Interviewer: What is the target?

Designer: It is the allosteric (dimerisation) domain-containing protein of 2-isopropylmalate synthase LeuA, from Nitrospiraceae. The site spans strands, loops and helices, mixing hydrophobic and charged side chains.

Interviewer: The target sequence is: MADRITLKSFHAASGTDQVPTATVELEIDGRTIVQTGTGDGPVDAVYRTIAAITQTKSTLLMYVVKAITGGTDAQGEVSVKVQEDGRTVSGHGADTDIIMASARAYLNALNKLLYLAGKQAQGEQKVNLI

The starting binder, a nanobody, is: QVQLQESGGGSVQAGGSLRLSCVASGSSVSDIVMDWYRQAPGKQRELVAGININGNTWYGDFVKGRFTISRDNAKNTVYLQMDSLKPEDTAVYYCAALARLRGGTLETYWGHGTQVTVSS

Structure prediction before any mutation:
Amino acid sequence: MADRITLKSFHAASGTDQVPTATVELEIDGRTIVQTGTGDGPVDAVYRTIAAITQTKSTLLMYVVKAITGGTDAQGEVSVKVQEDGRTVSGHGADTDIIMASARAYLNALNKLLYLAGKQAQGEQKVNLI
Amino acid sequence: QVQLQESGGGSVQAGGSLRLSCVASGSSVSDIVMDWYRQAPGKQRELVAGININGNTWYGDFVKGRFTISRDNAKNTVYLQMDSLKPEDTAVYYCAALARLRGGTLETYWGHGTQVTVSS
Repeated sequence: MADRITLKSFHAASGTDQVPTATVELEIDGRTIVQTGTGDGPVDAVYRTIAAITQTKSTLLMYVVKAITGGTDAQGEVSVKVQEDGRTVSGHGADTDIIMASARAYLNALNKLLYLAGKQAQGEQKVNLI
Repeated sequence: QVQLQESGGGSVQAGGSLRLSCVASGSSVSDIVMDWYRQAPGKQRELVAGININGNTWYGDFVKGRFTISRDNAKNTVYLQMDSLKPEDTAVYYCAALARLRGGTLETYWGHGTQVTVSS
């Protein structure tokens, strides 16, 4: 299945005297949407900004980071679990930049939720034709 | 289903101003992402401005402070105020929306466009 939401770019910033911020650029169905948001850390700022752009009502249930390779070029893997309307899905992302891996994991999960929502709407339409 | 209707286009001399309107039906403009795109003949459609549910705005690089997007929830309308217009701004301007529907689907909607022509 093709992802409807792709990450084009982001910039996240934080400091001891600043609220963490993120500027996120997404492409959704061929349209570019850019937004800046804040959060309690760089990953949280990215997640809240993605949530605002995508208008998701899902709840983040789990966020886990693991190393998947060793050495000086180690990658981290992020796994998330999100829930919306009784649907629970996992998302996964990997990158040497843990903020990037986090964004990939969250978008992976959100794209699965959109796919499942679309399939369920199709089934409900057919049932409701009685 | 969201429907979008643009208005306010027309002809104006360089340096002048126009205000485009996009009236939405089928959803409140406060519940959806709204934006403006433009397309000149022979060119690709390009982002002009957008406004998110929480009121955050973004602009295409060529805007450089000359255009302002805003919305009026009572009239269910999004505006594009265009100041210091240049002949290069001549294009068809399209209103667009991204809406989350019940059941969790995301849908994209486009208006039919309004022509803006800027004379030297």

How should we read the candidates?

Designer: Every structure and binding effect here is inferred by computation, not observed. Each candidate mutates the baseline, the best binder so far. Numbering is sequential along each chain, not an antibody scheme.

Interviewer: Binder W58, in CDR2, rests against target I33 and V34. What does W58K do?

Designer: Predicted affinity increases, so K58 joins the baseline. It hydrogen-bonds to the target's T32 backbone, which binder Y37 releases. Lysine may suit this exposed backbone, though neighboring contacts also rearrange.

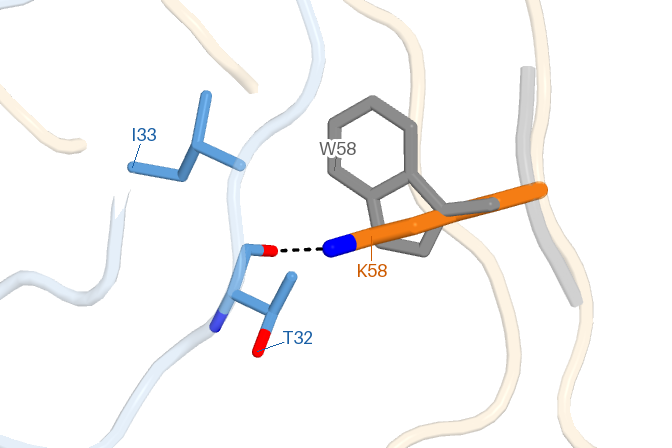
W58K beside target T32 and I33, with the old side chain gray, the new one orange and target residues blue. Each close-up shows one of several predicted models, with close polar atoms joined by dashes; the description keeps to bonds found in a majority of the models.

Interviewer: In CDR3, L106 contacts target I28, T54 and L114, and its backbone bonds to target R4. What about L106M?

Designer: Computed binding goes down, so leucine stays. Methionine keeps those contacts, but binder I53 loses its hold on target Q35 and A52, suggesting an indirect cost.

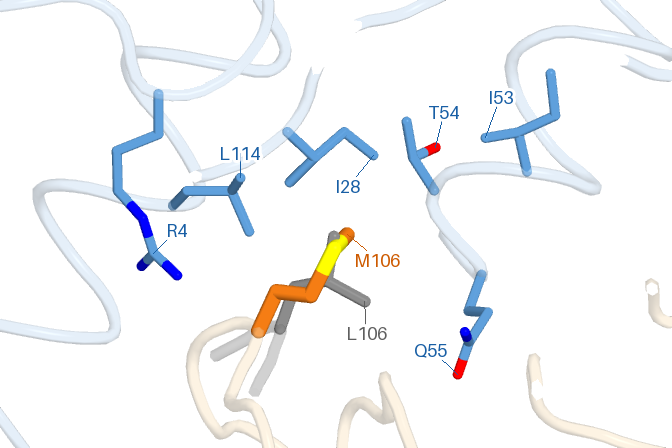
L106M among target R4, I28, T54 and L114.

Interviewer: Binder E107 only grazes target R4. How does E107Q fare?

Designer: Predicted affinity is about the same, and E107 remains. Glutamine also just brushes that arginine, so the charge seems to matter little in this baseline.

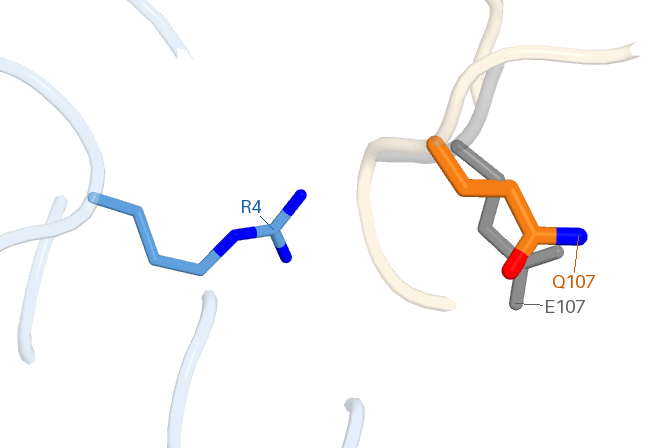
E107Q near target R4.

Interviewer: D31, in CDR1, skims target A52 and Q55. What happens with D31I?

Designer: It is predicted to stabilize the complex and is kept. I31 has no consistent partner, but binder I32 now meets target T54 and Q55, and binder I53 shifts from target Q35 to Q55. The benefit may come from this repositioning.

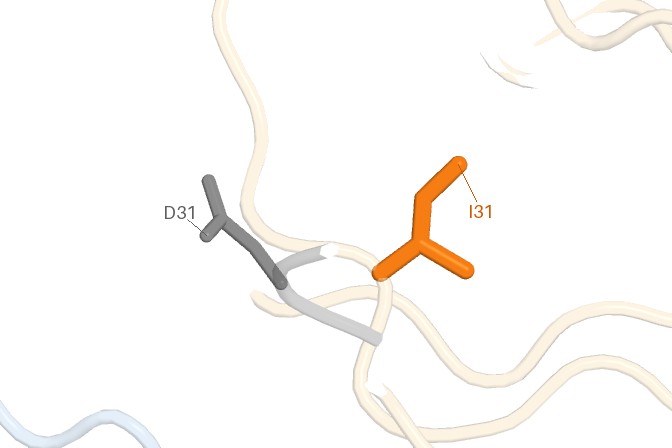
D31I, with no target residue close enough to draw.

Interviewer: Binder D35 forms a salt bridge with target R31. And D35E?

Designer: Computed binding goes up, and E35 is carried forward. It keeps the bridge and also lies against the arginine, probably helped by its extra length. Binder E107 gains a salt bridge to target R4 too.

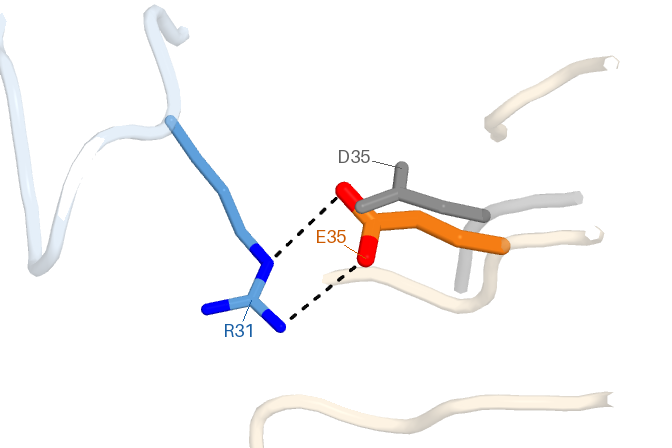
D35E beside target R31.

Interviewer: N54, in CDR2, touches and hydrogen-bonds to target Q35. What does N54D change?

Designer: Computed binding holds level, so N54 stays. Aspartate keeps the contact without the hydrogen bond, which suggests that bond contributes little.

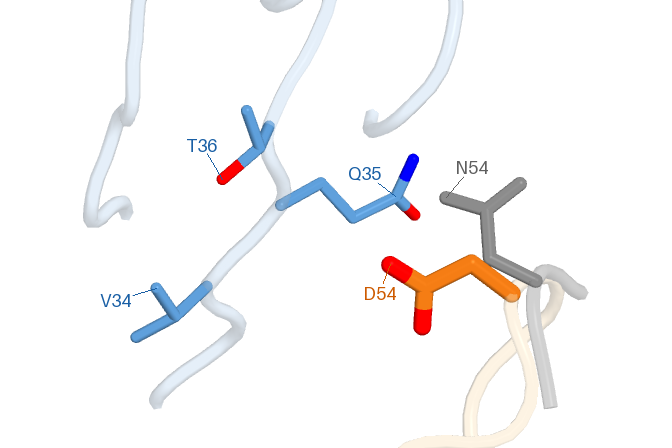
N54D near target V34, Q35 and T36.

Interviewer: Binder I53 leans on target Q55. How about I53D?

Designer: It roughly ties by the score and is not adopted. Aspartate hardly reaches that glutamine. Binder N52 gains a bond to the target's V34 backbone while binder E107 loses its bridge, changes that may cancel.

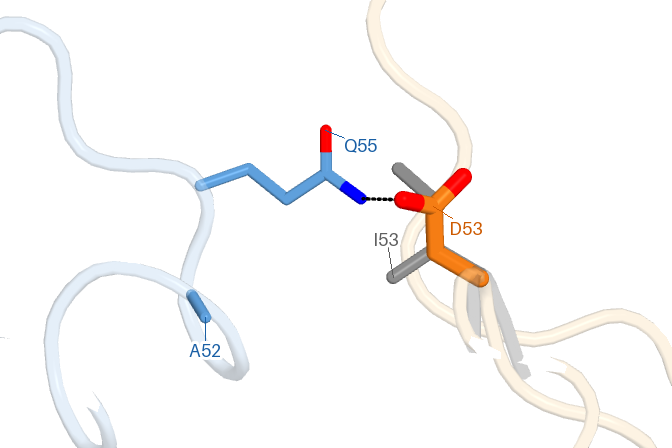
I53D near target A52 and Q55.

Interviewer: Binder L106 now sits against target L114, its backbone still bonded to target R4. What of L106I?

Designer: Predicted affinity is essentially unchanged, leaving the baseline as it is. Isoleucine preserves both contacts, so another branched hydrophobic side chain apparently fits.

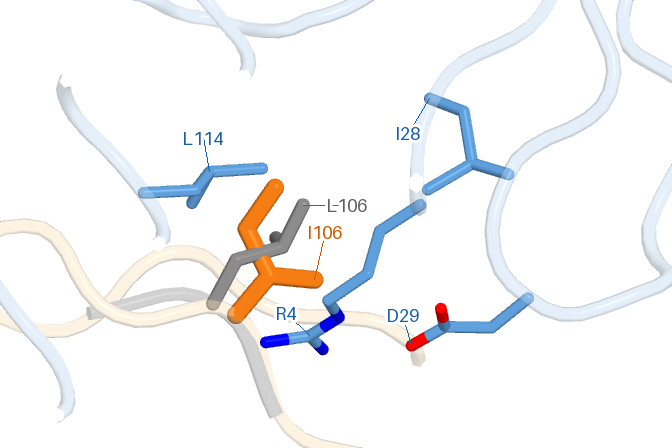
L106I among target R4, I28, D29 and L114.

Interviewer: G104, in CDR3, lightly touches target E84, D85, L114 and A117. What does G104D do?

Designer: It is predicted to destabilize the complex and is dropped. Aspartate presses against target E84, and their negative charges probably repel.

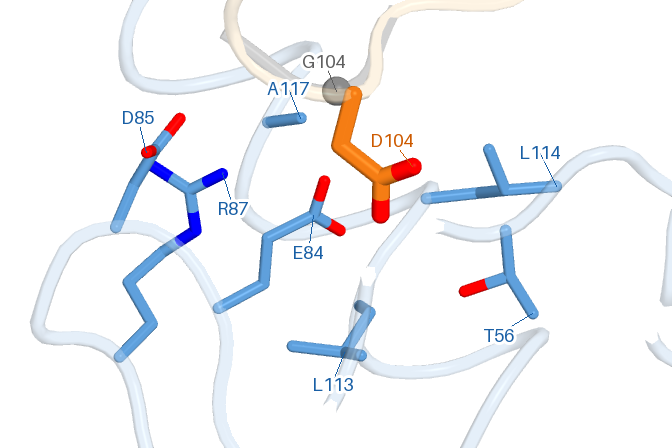
G104D facing target E84, D85, L114 and A117.

Interviewer: Binder E107 has its salt bridge to target R4. And E107F?

Designer: That candidate is inferior by the score, so glutamate stays. Phenylalanine scarcely contacts the arginine. Other candidates lose this bridge without penalty, so the cost may lie in a bulky ring with little to rest on.

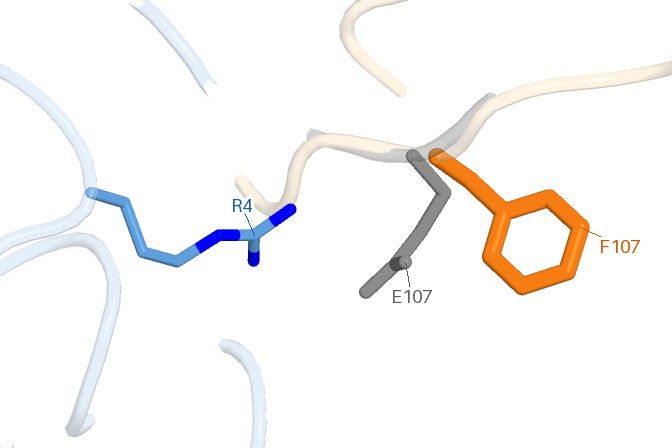
E107F near target R4.

Interviewer: Binder R100 hydrogen-bonds to the target backbone at T54 and Q55, and lies along target Q55 and T56. What follows from R100E?

Designer: Predicted affinity decreases sharply, and R100 is retained. No reliable bound arrangement emerges. Glutamate's side chain cannot donate those hydrogen bonds, and nearby target E84 may repel it.

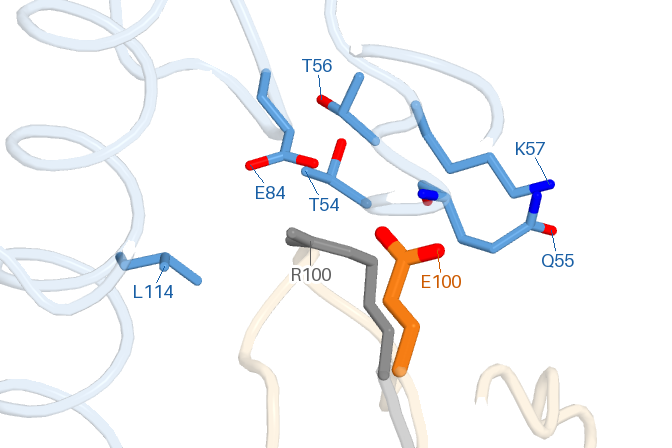
R100E laid onto the baseline pose, near target T54, Q55, T56 and E84.

Interviewer: Binder T108 rests on target R31 and hydrogen-bonds to it. What about T108R?

Designer: Computed binding goes down steeply, so threonine remains. The binder cannot be placed with confidence. Plausibly, a long positive side chain both crowds and repels the target's arginine.

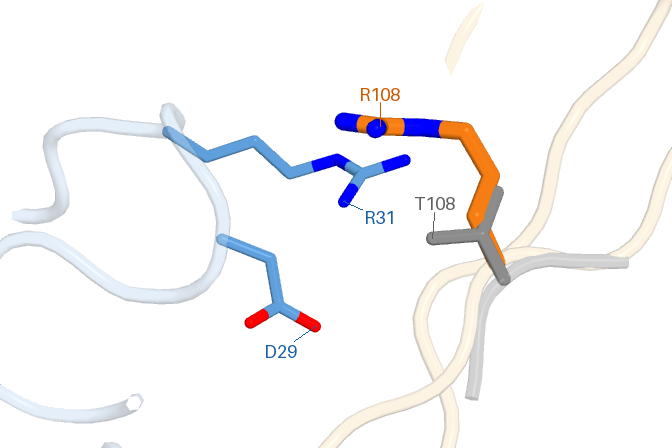
T108R laid onto the baseline pose, beside target D29 and R31.

Interviewer: Back at binder I53, against target Q55, how does I53S fare?

Designer: Predicted affinity hardly moves, and the baseline stands. Serine only brushes target Q35, A52 and Q55. As with aspartate, isoleucine's packing appears dispensable.

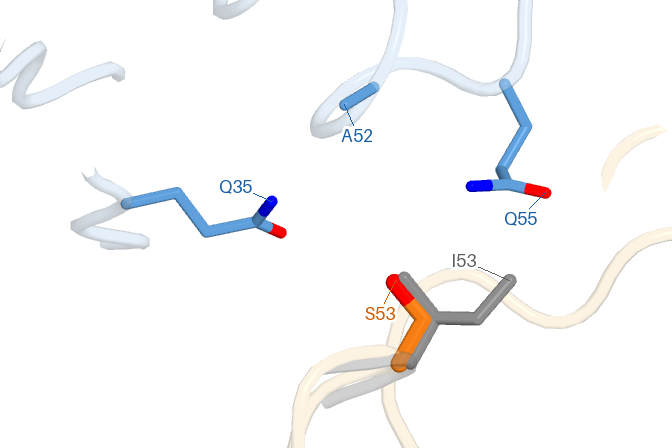
I53S near target Q35, A52 and Q55.

Interviewer: Binder T105 contacts target A117. What does T105E bring?

Designer: It is comparable by the score and is not kept. Glutamate reaches target A121 instead, while binder R100 loses some contacts and binder E107 its bridge, perhaps offsetting any gain.

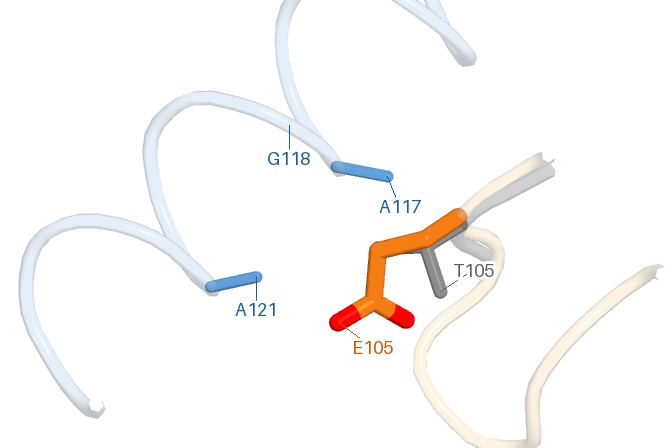
T105E beside target A117, G118 and A121.

Interviewer: Binder I32 nestles against target T54 and Q55. And I32T?

Designer: Predicted affinity decreases, so isoleucine stays. Threonine bonds to the backbone of target I53, and other hydrogen bonds appear, but the original packing goes and binder R100 loses contacts with target T54 and T56. The new bonds apparently do not compensate.

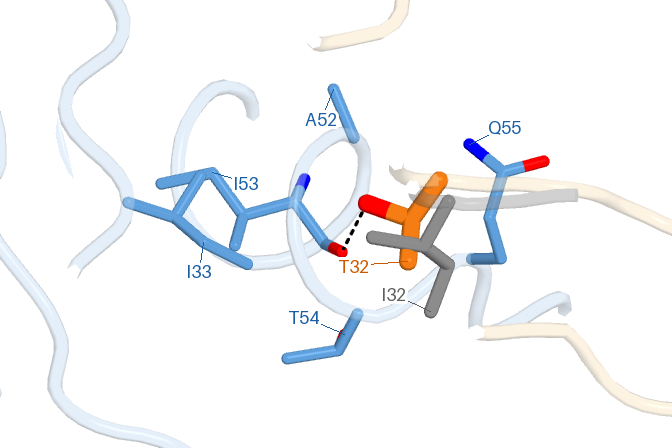
I32T near target I53, T54 and Q55.

Interviewer: What about L106D, replacing the leucine that touches target L114 and bonds through its backbone to target R4?

Designer: It is predicted to destabilize the complex severely and is discarded. There is no dependable pose to inspect, but placing a charge against this hydrophobic patch is probably costly.

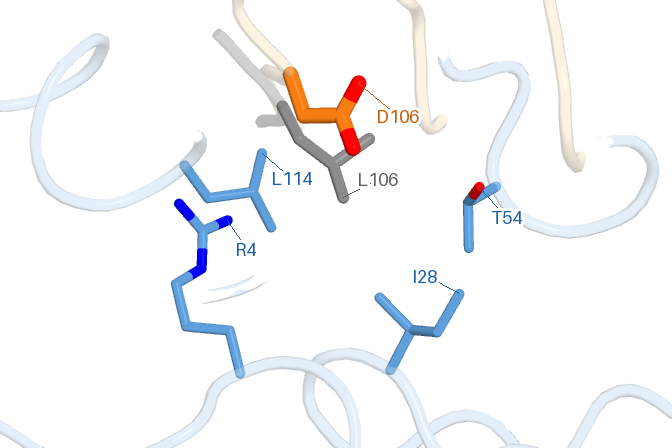
L106D laid onto the baseline pose, among target R4, I28, T54 and L114.

Interviewer: Binder G104 makes only glancing contact with target E84, D85, L114 and A117. How does G104T do?

Designer: It is superior by the score and becomes the baseline. Threonine settles against target E84 and D85, although binder G103 loses a backbone bond to target R87. A neutral side chain likely adds contact without aspartate's repulsion.

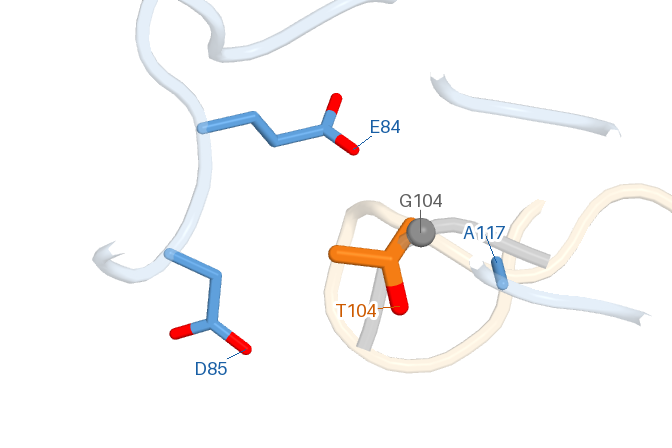
G104T beside target E84, D85 and A117.

Interviewer: Which design comes out best overall?

Designer: The one carrying D31I/D35E/W58K/G104T. It is far superior to the start by the score, and its interface is confidently predicted.

Its sequence is: QVQLQESGGGSVQAGGSLRLSCVASGSSVSIIVMEWYRQAPGKQRELVAGININGNTKYGDFVKGRFTISRDNAKNTVYLQMDSLKPEDTAVYYCAALARLRGTTLETYWGHGTQVTVSS

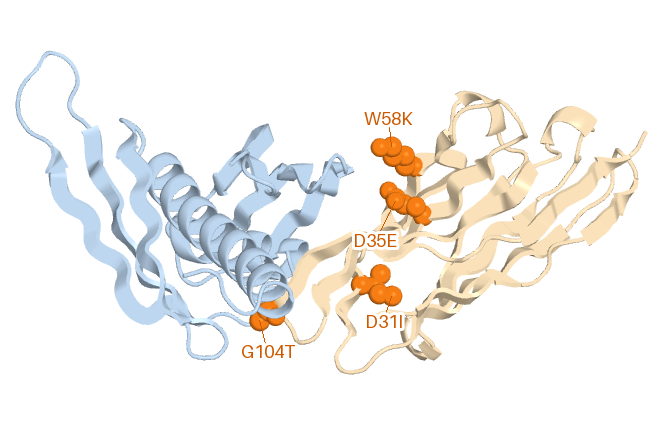
The final complex, with the target pale blue, the binder pale orange and the D31I/D35E/W58K/G104T side chains as orange spheres.

Interviewer: So what does this target want from a binder?

Designer: The predictions favor three anchors in CDR3: arginine at 100 for the target backbone at T54 and Q55, leucine or isoleucine at 106 against target L114, and a compact, polar threonine at 108 beside target R31. They also favor glutamate at binder position 35 to pair with that arginine, hydrophobic packing at 32, and neutral threonine at 104. Binder K58 and I31 help, perhaps indirectly, since neither holds a steady contact in the final model. Binder positions 53, 54 and 105 tolerate the mutations tried.

The predictions disfavor negative charge at binder positions 100, 104 and 106, arginine at 108, methionine at 106, phenylalanine at 107, and trading the packing at 32 for a hydrogen bond.